# Nanobody variants against the glycine betaine monooxygenase reductase subunit

The target was the reductase subunit (bmoB) of glycine betaine monooxygenase from Chromohalobacter israelensis. Its site spanned loops, strands and short helical stretches, with prolines and aromatic rings lying among charged side chains.

Target sequence: MTQNFFNPVTTQTWTNGRHNVRCVKVIQETWDVRTFCFMADQPVLFFFKPGQFVTLELEIDGEAVMRSYTISSSPSVPYSFSITVKRLPDGRVSNWLHENLQVGSELVVHGPVGDFNVIDYPADKVLMLSGGVGVTPLMSMTRWFFDTNANVDLQFVHSARTPRDIIFHRELEHIFSRIPDFRLHIVCERGDESGEPWAGFRGYLAQAMLELMVPDYLEREIFCCGPTPYMKAVKQVLKSNGFDMSHYHEESFGATPADVRADVEELAEQAEAEMEAVDTADMLQVEFSNSGKSIRIMPEETVHAAAAKLGLHIPKACGMGICGTCKVKKLAGEVTMEHNGGITEEDEADGYILSCCSTPKSHVAIEF

The binder was a 120-residue nanobody, numbered here sequentially along the chain rather than by an antibody scheme.

Starting sequence: EVQLVESGGRLVRTGGSLRLSCAASGRRFSNYAMSWFRQAPGKEREVVADNFYDSMYVWHADFVKGRFTISRDNAKNTVYLQMNSLKPEDTAVYYCAREEVEHFGYWDHWGQGTQVTVSS

All structures and all effects of substitutions were inferred by computation, and none was measured. Each variant was compared with the parent sequence, meaning the best design up to that point.

1. Y106D changed CDR3, and of the parent sequence and this variant, the parent was predicted to be the better binder. The binder's Tyr106 had made no lasting contact with the target, and with aspartate there the complex could not be modelled reliably. No lost contact of the tyrosine accounted for the result, and the substitution was dropped.

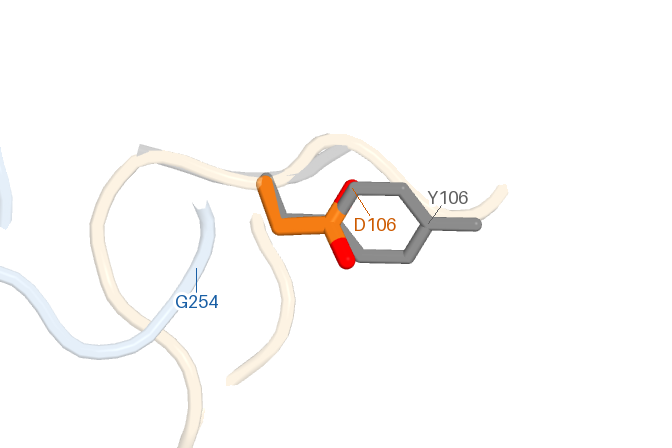
Y106D is shown near target Gly254, with the old binder overlaid on the new pose, the old side chain gray, the new one orange and the target blue. Here and below, any dashes link polar atoms that lie close in one sampled model; the description keeps to bonds found in a majority of the models.

2. The binder bearing Y106E was predicted to engage the target more tightly than the parent sequence did. Where tyrosine had found no steady partner, Glu106 lay against target Gly254 and hydrogen-bonded to the backbone of target Ala255. The binder's His103 also gained contact with target Arg67 and a hydrogen bond to the backbone of target Ser68. Since aspartate carried the same charge and fared worse, glutamate's extra methylene probably supplied the reach that the carboxylate needed. Y106E was carried forward.

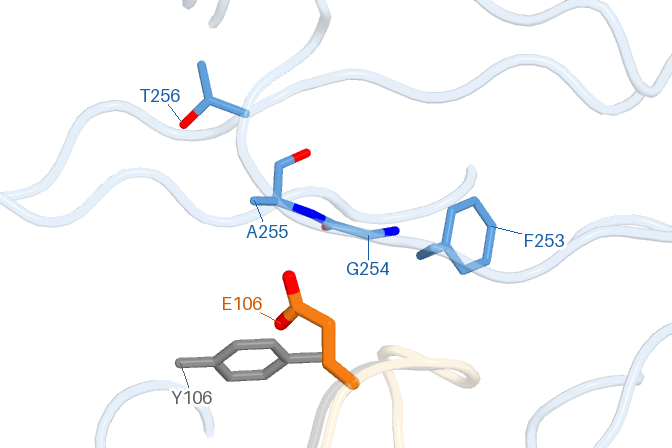
Y106E is shown with target Phe253, Gly254, Ala255 and Thr256.

3. The N51F form, altered in CDR2, was predicted to grip the target far less tightly than the parent sequence. The binder's Asn51 had only grazed target Pro229, and the variant had no dependable placement on the target. A bulky ring may have disturbed the loop between the binder's Asp50 and Phe52, both interface residues. The parent was retained.

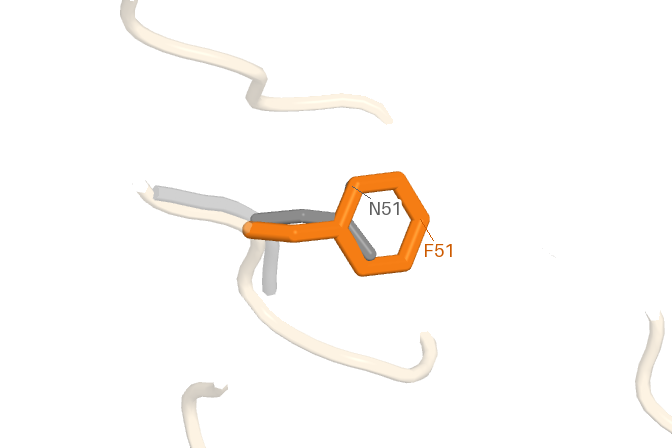
N51F is shown with the old binder overlaid on the new pose and no target residue near enough to draw.

4. Between the parent sequence and the N51L variant, neither was predicted to be the better binder. Leucine, like asparagine, only brushed target Pro229. Changes elsewhere may have offset one another: the salt bridge to target Asp90 passed from binder Arg98 to Arg27, binder Glu44 paired with target Lys329, and binder Glu102 lost its hydrogen bond to target Tyr69. The substitution was not adopted.

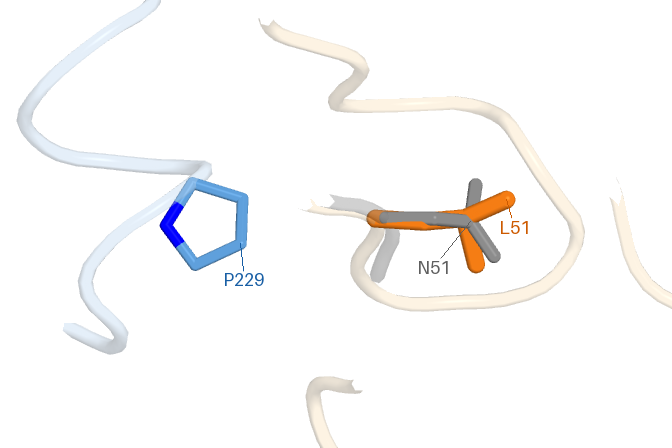
N51L is shown beside target Pro229, with the old binder overlaid on the new pose.

5. With N51I, the binder was expected to engage the target more tightly than the parent sequence did. Ile51 still scarcely reached target Pro229, but the binder shifted. Its Tyr53 gained a hydrogen bond to target Glu189 and its Asp54 one to target Tyr204, while its Tyr57 lost one to target Ser159. Because leucine was neutral and phenylalanine harmful, hydrophobicity alone was an unlikely cause. Isoleucine branches close to the backbone and may have held CDR2 in a more suitable shape. This variant became the parent.

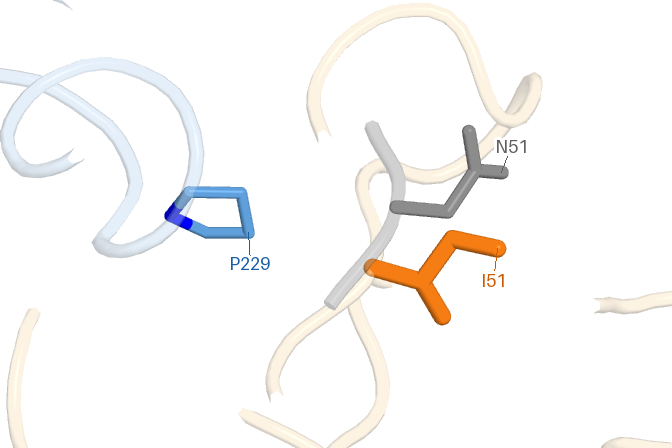
N51I is shown beside target Pro229.

6. The Y53E form had a far weaker predicted grip than the parent sequence. In CDR2, Tyr53 had rested against target Arg161 and Glu189 and hydrogen-bonded to the latter, whereas the variant gave no trustworthy model of the complex. Glutamate removed the ring and would have placed a negative charge near target Glu189, which plausibly outweighed any attraction to the arginine. Tyrosine stayed.

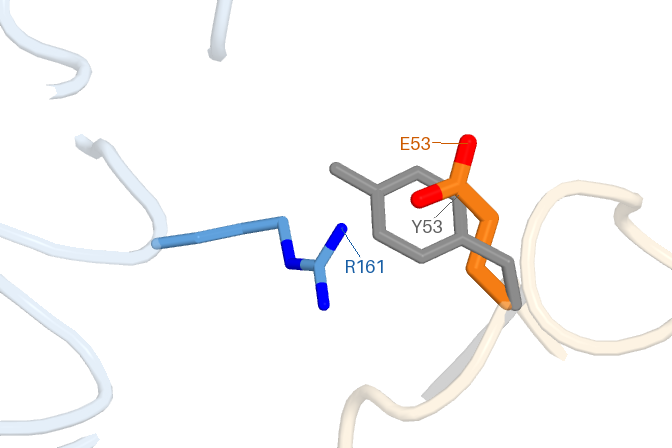
Y53E is shown near target Arg161, with the old binder overlaid on the new pose.

7. V101F and H103I were made together in CDR3, and the parent sequence was by far the better predicted binder of the two. Binder Val101 had touched target Leu88, while binder His103 had lain against target Arg67 and Phe253 and bonded to the backbone of Ser68. The variant could not be placed with confidence. Crowding by phenylalanine or the loss of histidine's polar ring could have been responsible, but the two were not separated. Both substitutions were discarded.

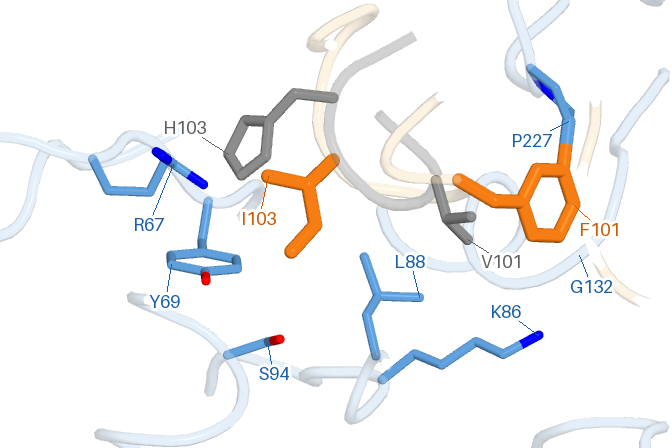
V101F and H103I are shown among target residues including Arg67, Tyr69, Lys86 and Leu88.

8. The binder carrying S30D in CDR1 and W107H in CDR3 was predicted to engage the target more tightly than the parent sequence did. Ser30 had made only glancing contact with target Arg161, whereas Asp30 hydrogen-bonded to it through its own backbone. His107 kept no steady contact where tryptophan had met target Thr256. At target Asp90, binder Val2 regained contact and binder Tyr32 lost a hydrogen bond. An acidic residue beside an arginine made chemical sense, although neither substitution was tested alone. Both entered the parent.

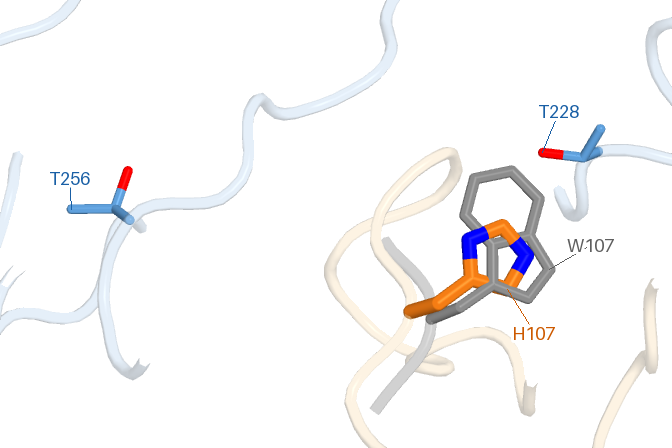
W107H is shown with target Thr228 and Thr256.

9. The form with F52L and H103V was computed to hold the target far less tightly than the parent sequence. Binder Phe52 had spanned target Tyr204, Pro227 and Pro229, and leucine kept only the prolines. Binder Val103 touched target Arg67, Gly254 and Ala255 but could not replace histidine's hydrogen bonds to Arg67 and the Ser68 backbone. The binder also moved, losing CDR2 hydrogen bonds to target Glu189 and Tyr204. Either substitution could have driven the decline, and neither was kept.

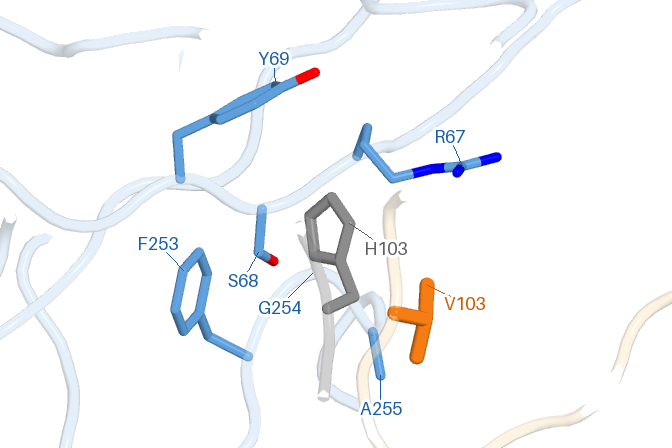
H103V is shown with target Arg67, Ser68, Tyr69, Phe253, Gly254 and Ala255.

10. Of the parent sequence and the variant with R28T and F52S, the parent was predicted to bind better. Binder Thr28 kept arginine's contact with target Pro89, added a hydrogen bond to target Asp90 and removed a positive charge from beside target Arg161. Binder Ser52, however, reached only target Pro229, giving up Tyr204 and Pro227. The lost aromatic surface may have outweighed the apparent gains, though the pairing left this uncertain. The parent was unchanged.

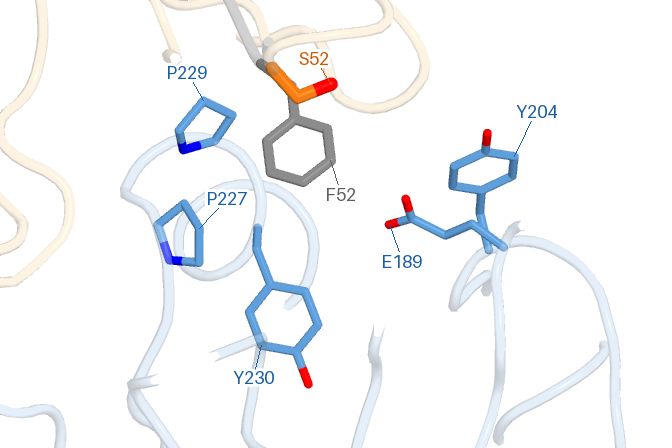
F52S is shown with target Glu189, Tyr204, Pro227, Pro229 and Tyr230.

11. With E100S and H103T, the binder was expected to engage the target far less tightly than the parent sequence did. Its Glu100 had only skimmed target Arg67 and Leu88, and serine made no stable contact. Its Thr103 retained target Phe253 but lost histidine's contacts with target Arg67, Ser68 and Tyr69. The binder shifted, and its Tyr53 parted from target Glu189. The contacts pointed toward the loss of histidine, without proving it the cause. Both substitutions were set aside.

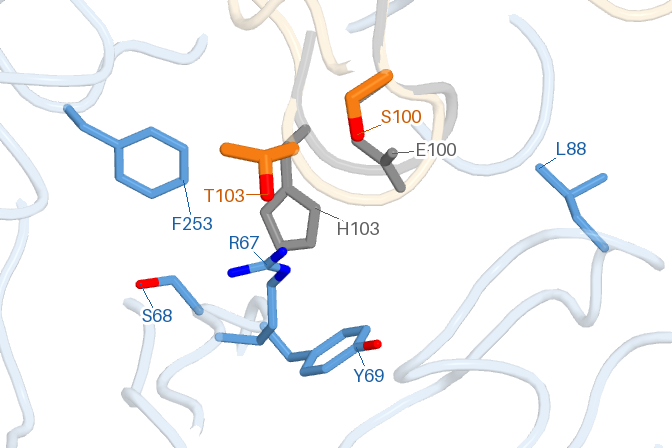
E100S and H103T are shown with target Arg67, Ser68, Tyr69, Leu88 and Phe253.

12. The form with N31Y and E100D was predicted to grip the target slightly more tightly than the parent sequence. Binder position 31 traded a hydrogen bond to target Arg161 for contact with target Pro89, a common partner for an aromatic ring. Binder Asp100 formed a salt bridge with target Arg67, which the glutamate in the parent had hardly touched. Binder Glu102 also paired with that arginine while leaving target Val85 and Lys86. These trades may explain why the gain was small, and it could be assigned to neither substitution alone. Both were carried forward.

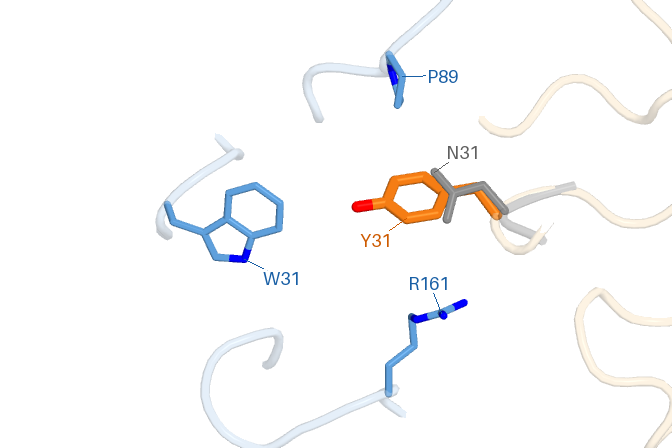
N31Y is shown with target Trp31, Pro89 and Arg161.

13. Between the parent sequence and the D54I variant, the parent was predicted to be much the better binder. Binder Asp54 had sat near the like-charged target Glu189, but it had also leaned on target Tyr204 and hydrogen-bonded to it. With isoleucine, no reliable arrangement of the complex emerged. The hydrogen bond, or aspartate's suitability for a tight turn, probably mattered more than relief of the repulsion. Aspartate stayed.

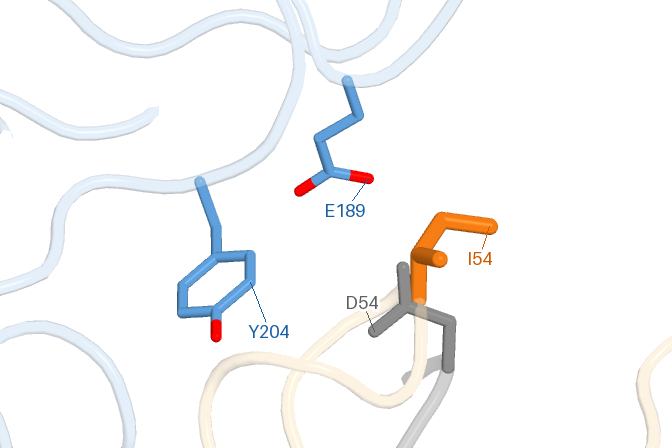
D54I is shown with target Glu189 and Tyr204.

14. The binder bearing F104H was predicted to engage the target about as tightly as the parent sequence did. In CDR3, Phe104 had nestled against target Val133, Cys225, Gly226 and Pro227. Histidine lost Val133 but kept the others, adding target Met231 and a hydrogen bond to the Gly226 backbone. The polar bond appeared to compensate for the reduced hydrophobic surface. The parent was retained.

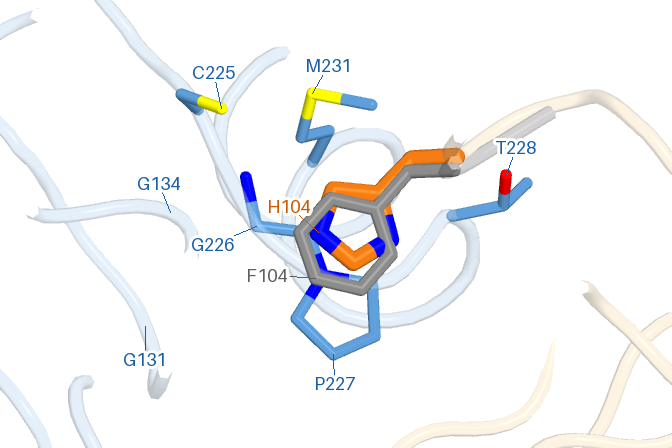
F104H is shown among target residues including Cys225, Gly226, Pro227 and Met231.

The best design overall was variant 12, which carried S30D, N31Y, N51I, E100D, Y106E and W107H. It was predicted to bind far better than the starting design, and its interface was modelled with confidence.

Final sequence: EVQLVESGGRLVRTGGSLRLSCAASGRRFDYYAMSWFRQAPGKEREVVADIFYDSMYVWHADFVKGRFTISRDNAKNTVYLQMNSLKPEDTAVYYCAREDVEHFGEHDHWGQGTQVTVSS

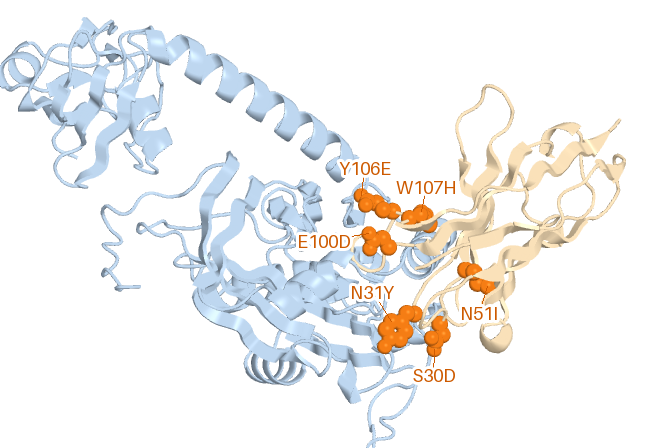
The whole final complex is shown with the target pale blue, the binder pale orange and the side chains that differ from the start as orange spheres.

The predictions favored an interface carried mainly by CDR2 and CDR3. In CDR2, that meant aromatic Phe52 and Tyr57 over target Tyr204 and Pro229, Tyr53 against target Arg161 and Glu189, and small, polar Asp54 bonded to target Tyr204. Isoleucine was preferred at binder position 51, apparently for loop shape. In CDR3, they favored acidic residues at 100 and 102 beside target Arg67, histidine at 103 between target Ser68 and Phe253, either phenylalanine or histidine at 104, and glutamate at 106 to reach the target backbone around Gly254. Binder Glu99 and Gly105 bonded to target Thr228 but were never varied. In CDR1, the best model paired Asp30 with target Arg161 in a salt bridge and set Tyr31 against target Pro89.

The predictions disfavored phenylalanine at binder position 51, glutamate at 53, isoleucine at 54 and aspartate at 106. They also argued for keeping the binder's Phe52 and His103, since every variant that replaced either fared worse, although always alongside a second substitution.